Variants of a minibinder against an NAD(P)-binding protein from Venturiales

Our target is an NAD(P)-binding protein from Venturiales, or possibly one domain of it: MSTSSLPKRPADSGAQFCPPQHHNTEGPTDPKTTTLPPNFTVLIAGGSRGIGLGIARSYALAGVANLIISSRTLSSCEDAARSIIQLNPRVKVLCQECDVTSSEQIQNLFEAVKKGFGRLDVLVINAGSSTALTEVREGGLKDWPRGMIEGPSTELERLWKINVNAPFLLQHHFLPLLEETKDGAQAVIQIGSAAAHYIDPEIMATSYSLTKFAATRQIEHVHEGHNKNGIVAYCIQPGGVKTDLSDGVPEGKGWEKLLIDSPNLCGGFCIWLTKEKRQWLSGRYLDARWDIPTLLSKREEILNKDLLKLRMALN

We start from this minibinder of 66 residues: SAEKEEYLQVLRDAFKELIEESGDWSSAQIKKKGKLLIKLMLYMNEVFTEDDAEPILDELIAERDQ

Folding the sequences together gives this model.
């Protein structure tokens, strides 16, 4: 075996698995040409801005019946709801303030969804936090803490509560309703990150990468434990999306130029993924930038080799 | 390829922005930060190599120094 097969970096994140990469909705992911099943009901935890709002707007364009938008701030949810209703006045939108690190507040969210709609087709877990920019580099520019030593010793715990514990709590509370919705999509979507595969502290905070790795593995557990009850579970890398907030992007406008993907890209991928139950993709890490025809052409390979899952590399 | 050229153009634009915002930074400081942009883009897209990208950075730094 020649050394030319060895990667130049510790891990391949799969960015080029299904070329060409897309930067916005197109063709199969165009929400305006999609039909969703009747009464289709989607909850987006962290749905009031950025990628979460892009997902909500994509579902609205696709004609979703019911949307639940939650975030820590009720006014942000209400602003998002107005935007969604202007886009499609037929969508019924429920706004709920919810701190996803609170089991009590998630229980209140669950009760509101059950009382309001009595069903759930898709749980989108988008609530999350980027690393704080705690380091000051040459030139006074703020940056990610690098490696195991920089930054506050409490940063991992802070990120873990939001990026790992909160997804577990959301799934704990909502999986029963998803399972009970036997005619529904029965889908869980974790909005993930390619950072789950990065082991290089120069390009991403170690603490953030660790939390994204853990969240990715949770989806494999949801699939293995609950697929027999109808659940399909997906982790989606949403692309490099510039949002209104400094979401862990180091200071310097050059970094922002690398973030060329639309906040709508992931929403179109979610719609394609959930408008019908795609068993062969459940339990896997997916990338919203992937070309859908190319992904479809790889179905046999993915199934035969059980691809797109975290594994210890042995060859 | 067309995809490779697309991402190299994105990276060129990022280098121009970095240089424009760098103020009084030395060429060494700009190059250090530019190499981090190359590395991140490599991880994000996996379409080009450092050998494809570093000459673009060096060209733009040289132009700035004029």
């Amino acid at each position: 075996m020649s050394t030319s097969s060895l990667p130049k970096r510790p891990a391949d994140s799969g960015a080029q698995f299904c070329p060409p990469q897309h930067h916005n909705t197109e063709g199969p992911t165009d929400p305006k040409t999609t039909t969703l099943p009747p009464n289709f009901t989607v909850l987006i935890a962290g749905g009031s801005r950025g990628i979460g709002l892009g997902i909500a707007r994509s579902y609205a364009l696709a004609g979703v019946a019911n949307l639940i938008i939650s975030s820590r701030t009720l006014s942000s949810c209400e602003d998002a709801a107005r935007s969604i209703i202007q886009l499609n006045p037929r969508v019924k939108v429920l706004c709920q303030e919810c701190d996803v690190t609170s089991s009590e507040q998630i229980q209140n969210l669950f009760e509101a969804v059950k009382k309001g709609f009595g069903r759930l087709d898709v749980l989108v877990i988008n609530a999350g936090s980027s690393t704080a920019l705690t380091e000051v580099r040459e030139g006074g520019l703020k940056d990610w803490p690098r490696g195991m030593i920089e930054g506050p010793s409490t940063e991992l715990e802070r990120l873990w509560k939001i990026n790992v514990n909160a997804p577990f709590l959301l799934q704990h509370h909502f999986l029963p309703l998803l399972e009970e919705t036997k005619d529904g999509a029965q889908a869980v979507i974790q909005i993930g990150s390619a950072a789950a595969h990065y082991i290089d502290p120069e390009i991403m905070a170690t603490s953030y990468s660790l939390t994204k790795f853990a969240a990715t593995r949770q989806i494999e557990h949801v699939h293995e434990g609950h697929n027999k009850n109808g659940i399909v579970a997906y982790c989606i890398q949403p692309g490099g999306v510039k949002t209104d907030l400094s979401d862990g992007v180091p200071e310097g406008k050059g970094w922002e130029k690398l973030l060329i993907d639309s906040p709508n890209l992931c929403g179109g991928f979610c719609i394609w993924l959930t408008k019908e139950k795609r068993q062969w993709l459940s339990g896997r890490y997916l990338d919203a930038r992937w070309d859908i025809p190319t992904l479809l052409s790889k179905r046999e390979e993915i199934l035969n080799k059980d691809l797109l899952k975290l594994r210890m590399a042995l060859n | 390829s067309a995809e490779k050229e697309e991402y190299l153009q994105v990276l060129r634009d990022a280098f121009k922005e970095l240089i424009e915002e760098s103020g009084d930074w030395s060429s060494a400081q700009i190059k250090k930060k530019g190499k981090l942009l190359i590395k991140l883009m490599l991880y994000m897209n996996e379409v080009f190599t450092e050998d494809d990208a570093e000459p673009i950075l060096d060209e733009l730094i040289a132009e700035r120094d004029q």

Every statement about binding here comes from a prediction, with structures and outcomes alike computed rather than measured.

Let's begin with Leu37Ile, in the binder's second helix. The leucine rests against the target's Gly254, Trp255 and Leu258. With isoleucine, predicted binding is essentially unchanged. The new side chain keeps only Leu258, while the binder's Tyr7 picks up the target's Ile260, which may offset the loss. We keep the starting design.

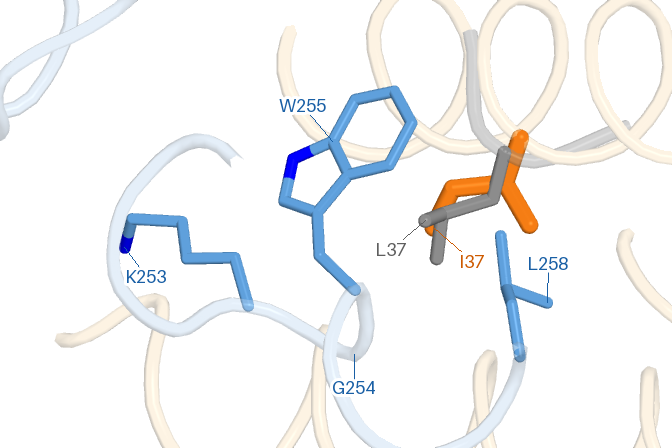
Leu37Ile, with the old side chain in gray, the new one in orange, and target residues Lys253, Gly254, Trp255 and Leu258 in blue. The close-ups each come from a single predicted structure, whose polar contacts are dashed; the text follows the consensus of the predictions, so the two can differ.

One turn along that helix comes Leu40Phe, replacing a leucine that touches the target's Trp255 and Leu258. This edit is predicted to stabilize the complex. Phenylalanine holds both contacts and also reaches the target's Trp144 and Ile203, so the ring probably fills a hydrophobic hollow more completely. The binder's first helix gains contacts too, with Lys253 and Ile260 of the target. We carry Phe40 forward in the best design so far.

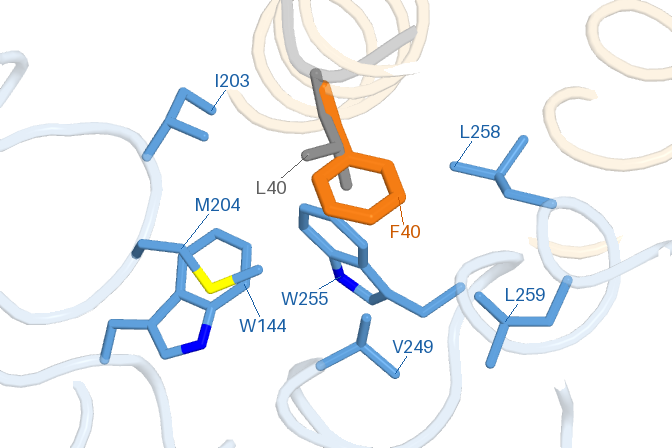
Leu40Phe among target residues including Trp144, Ile203, Trp255 and Leu258.

Now consider Tyr43Asp, also in the second helix. The tyrosine lies against the target's Arg9, Tyr198, Asp200 and Ile203, and hydrogen bonds to Asp200 and, through its own backbone, to Tyr198. Computed binding goes down. Aspartate only grazes the target, and the binder's Glu6, Lys39 and Phe40 lose contacts as well. Presumably it is too short to cover the ring's footprint, and its charge may be unwelcome near Asp200. Tyrosine stays.

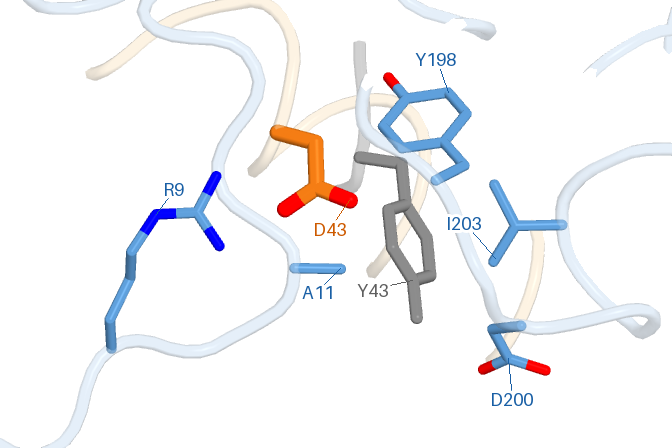
Tyr43Asp with target residues Arg9, Ala11, Tyr198, Asp200 and Ile203.

Lys32Arg changes a second-helix lysine that has no lasting contact with the target. Predicted binding stays about level. Arginine does form a salt bridge with the target's Glu138, but such a pairing may only just repay the cost of shedding water and fixing a flexible side chain in place. We leave this edit behind.

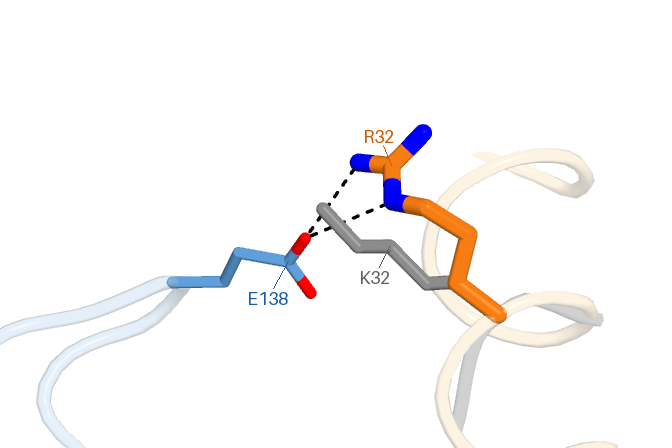
Lys32Arg beside the target's Glu138.

We cross to the binder's first helix for Ala14Asp. The alanine's methyl group sits against the target's Gly254 and Leu258. Predicted binding is far weaker, and we keep alanine. The variant has no reliable modelled placement, so we cannot read its contacts. A plausible explanation is that the helix passes too close to the target here to accommodate aspartate.

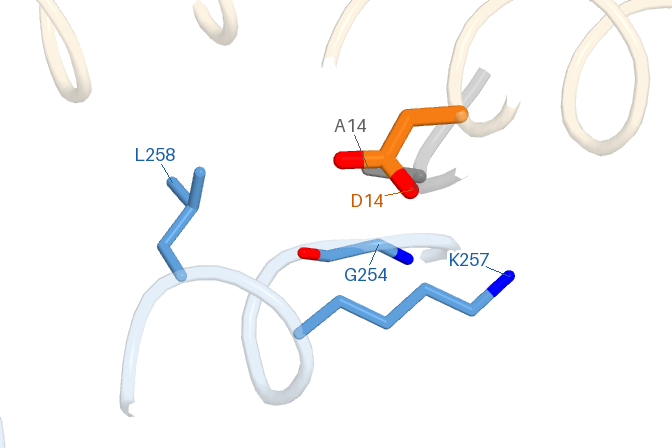
Ala14Asp with target residues Gly254, Lys257 and Leu258.

What about Ala14Ile, which offers the same target residues, Gly254 and Leu258, a branched hydrophobic side chain? It is predicted to impair binding severely, and is dropped. Again the binder cannot be placed with any certainty. Since a nonpolar residue fares like a charged one, size looks like the shared problem.

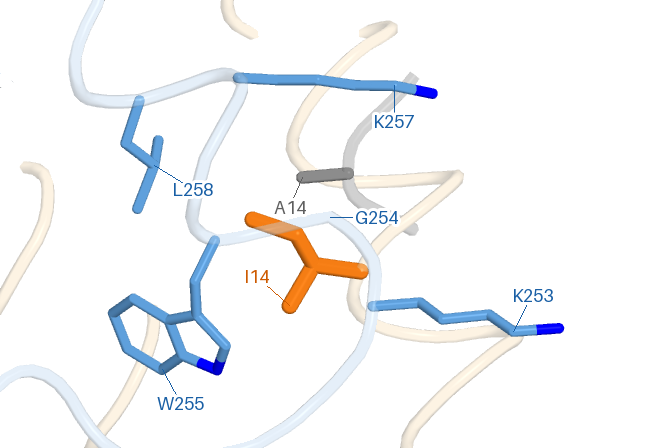
Ala14Ile near target residues including Gly254, Trp255 and Leu258.

A turn further along the first helix, Leu18Tyr replaces a leucine that leans on the target's Lys253. Computed binding hardly moves. Tyrosine just brushes the target's Gly254, and neighboring binder residues gain some contacts with this loop while losing others. Those changes seem to cancel, and the best design so far keeps its leucine.

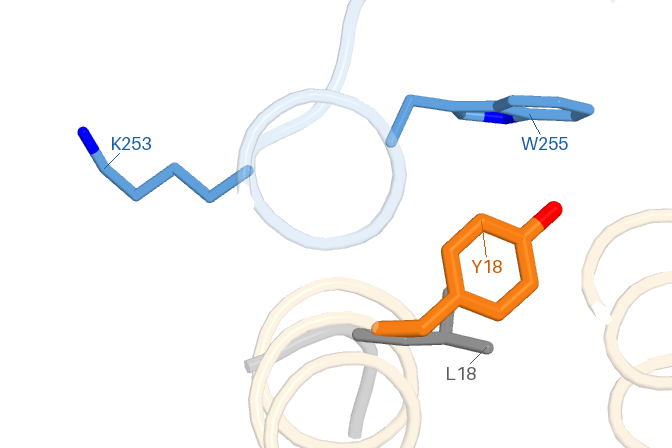
Leu18Tyr with the target's Lys253 and Trp255.

Next is Glu21Arg, a charge reversal in the first helix. The glutamate lies along the target's Lys253, with hydrogen bonds involving the backbone of each residue. The edit is predicted to destabilize the complex, so we set it aside. Arginine makes only glancing contact with the target's Gly252 and Lys253, and the binder's Tyr43 loses its backbone bond to the target's Tyr198. A long, positive side chain probably sits poorly beside a lysine.

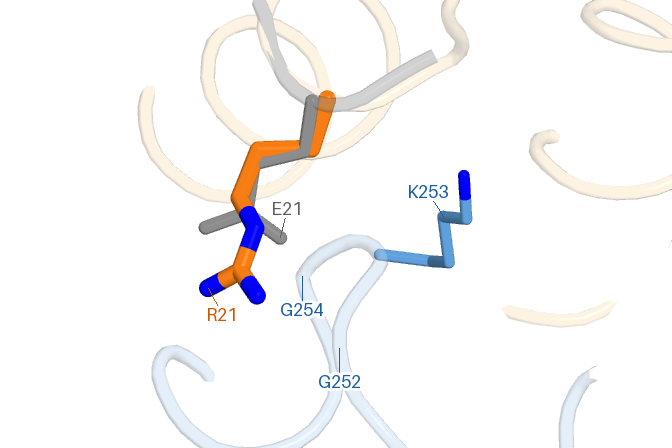
Glu21Arg beside target residues Gly252, Lys253 and Gly254.

Glu21Asp takes that same glutamate, bonded to the target's Lys253, and shortens it by one carbon. Here predicted binding is practically unchanged. Aspartate preserves both the hydrogen bonds and the packing, which suggests that either acidic residue can serve. With nothing gained, we stay with glutamate.

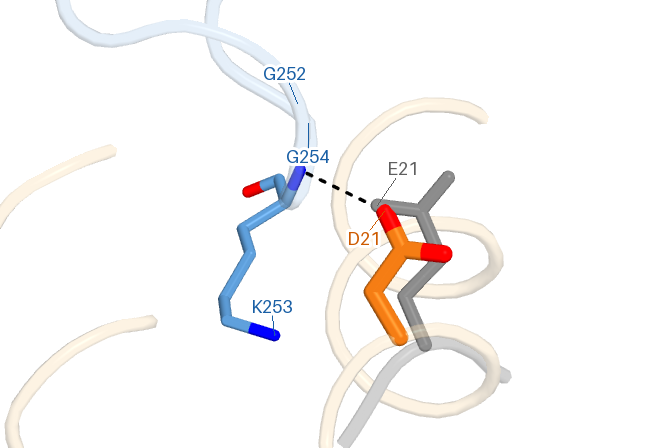
Glu21Asp beside target residues Gly252, Lys253 and Gly254.

With Ala14Gln we return to the binder alanine facing the target's Gly254 and Leu258, and try something neutral and flexible. Computed binding goes down sharply, and no trustworthy arrangement of the complex emerges. Charged, hydrophobic and neutral polar replacements have now fared alike. All are larger than alanine, so the simplest inference is a lack of room. Alanine remains.

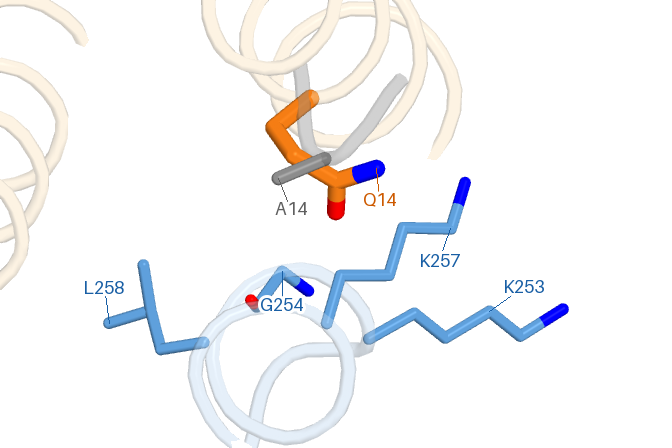
Ala14Gln with target residues Lys253, Gly254, Lys257 and Leu258.

Near the start of the first helix, Glu3Leu removes a glutamate that hydrogen bonds to the target's Gln16. There is little difference in predicted binding. Leucine settles against the target's Gln21 instead, apparently trading one modest interaction for another. The edit is not carried forward.

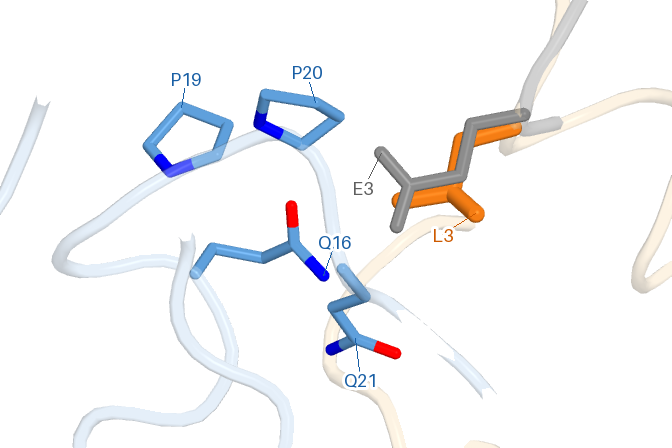
Glu3Leu with target residues Gln16, Pro19, Pro20 and Gln21.

Glu17Thr, in the same helix, replaces a glutamate that runs alongside the target's Gly254 and Lys257. Predicted binding comes out much the same. Threonine retains Gly254 but lets go of Lys257, while the binder's Glu3 and Tyr7 gain packing against the target's Gln21. The Lys257 contact may be worth little, or be easily compensated. We retain glutamate.

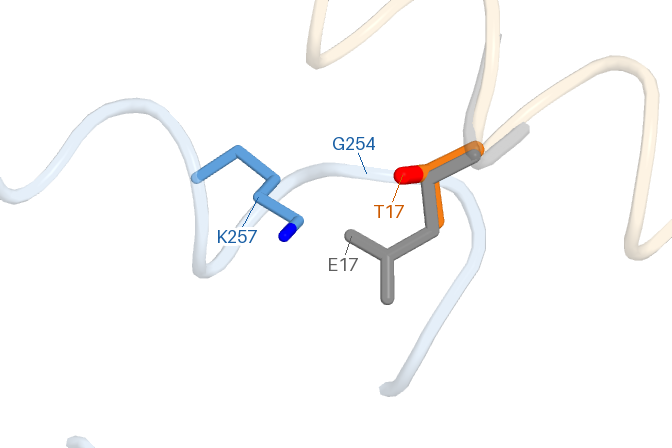
Glu17Thr next to the target's Gly254 and Lys257.

Back in the second helix we have Met41Phe, where the methionine touches the target's Leu258. Predicted binding is much stronger, and this becomes the best design so far, carrying both Phe40 and Phe41. The new ring touches that same Leu258, so the contacts alone don't explain the gain. Perhaps a rigid, flat side chain fits that surface more snugly and gives up less freedom than methionine does.

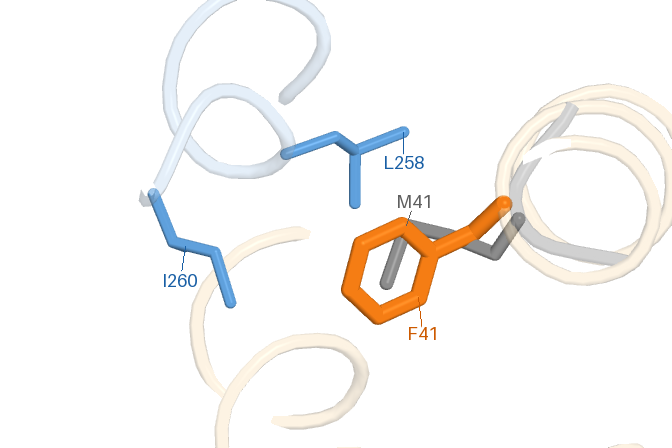
Met41Phe with the target's Leu258 and Ile260.

On that background comes Tyr7Gln, in the first helix. The tyrosine hydrogen bonds to the target's Gln21 and His23, and rests against His23 and Ile260. Predicted binding is reduced. Glutamine only skims Gln21 and His23, and the binder's Glu3, Glu6 and Leu37 lose contacts, although its Phe41, Met44 and Asn45 gain some. The ring likely supplies a combination of reach and packing that an amide cannot match, and we keep it.

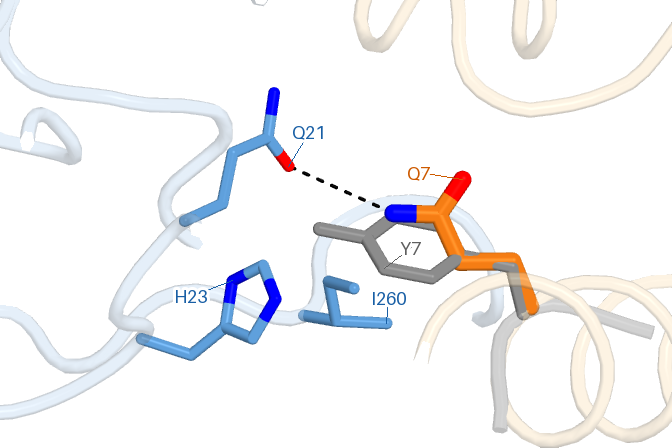
Tyr7Gln with target residues Gln21, His23 and Ile260.

Asn45Trp sits at the end of the second helix, where the asparagine's backbone hydrogen bonds to the target's Gln16 and Gln21. This edit is predicted to impair binding. Yet tryptophan keeps the Gln16 bond and spreads over the target's Gln21, His23, Ile260, Asp261 and Arg289. Both this position and the binder's Glu3 lose hydrogen bonds with Gln21, and covering largely polar groups with a bulky ring may cost more than it returns. Asparagine stays.

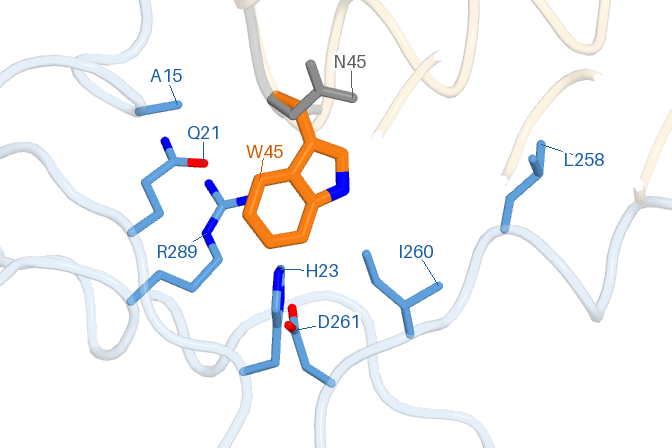
Asn45Trp among target residues including Gln21, His23, Ile260, Asp261 and Arg289.

Now take Lys33His, earlier in the second helix. The lysine makes only faint contact with the target's Asp143 and Trp255. Computed binding goes up, and we keep the edit. Histidine nestles against the target's Lys253 and Trp255, hydrogen bonding to the Lys253 backbone and to Trp255. Elsewhere, the binder's Glu46 gains a bond to the backbone of the target's Ala15, while the binder's Tyr43 loses hold of the target's Asp200. A compact ring that can both pack and hydrogen bond seems to suit this spot.

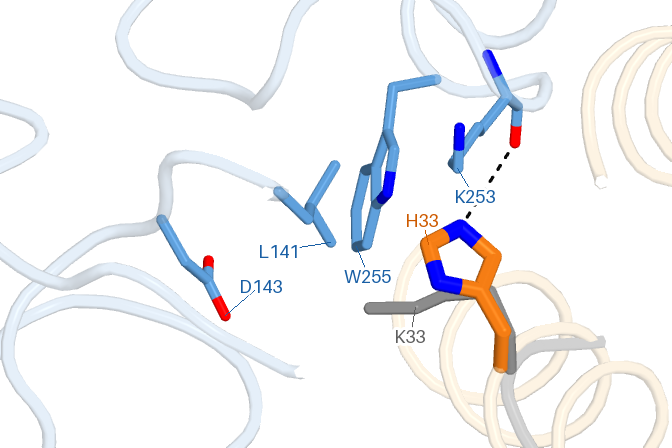
Lys33His with target residues Leu141, Asp143, Lys253 and Trp255.

The best design overall is therefore Lys33His + Leu40Phe + Met41Phe, with a confidently modelled interface and far stronger predicted binding than the start. Here is its sequence: SAEKEEYLQVLRDAFKELIEESGDWSSAQIKKHGKLLIKFFLYMNEVFTEDDAEPILDELIAERDQ

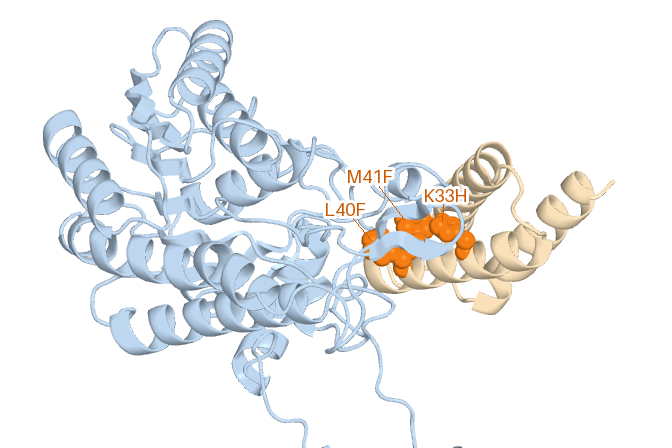
The whole final complex, with the target in pale blue, the binder in pale orange, and the side chains of Lys33His + Leu40Phe + Met41Phe as orange spheres.

So what does this target want from a binder? The predictions favor rings on the binder's second helix, facing the target's surface around Trp255 and Leu258. Phenylalanine at position 41 brings the largest computed gain, phenylalanine at 40 extends the hydrophobic contact to the target's Ile203, and histidine at 33 adds hydrogen bonds alongside. They also favor keeping the binder's tyrosines at 7 and 43, a small alanine at 14, an acidic residue at 21, and asparagine over tryptophan at 45. Binder positions 3, 17, 18, 32 and 37 each tolerate the one alternative tried, without predicted benefit.

Above all, the predictions argue against a larger side chain at position 14. They also disfavor trading either tyrosine for a smaller polar residue, or placing arginine at 21 beside the target's Lys253. And they give us reason to be wary of added contacts for their own sake: a new salt bridge at 32 leaves predicted binding level, and a broad tryptophan footprint at 45 reduces it.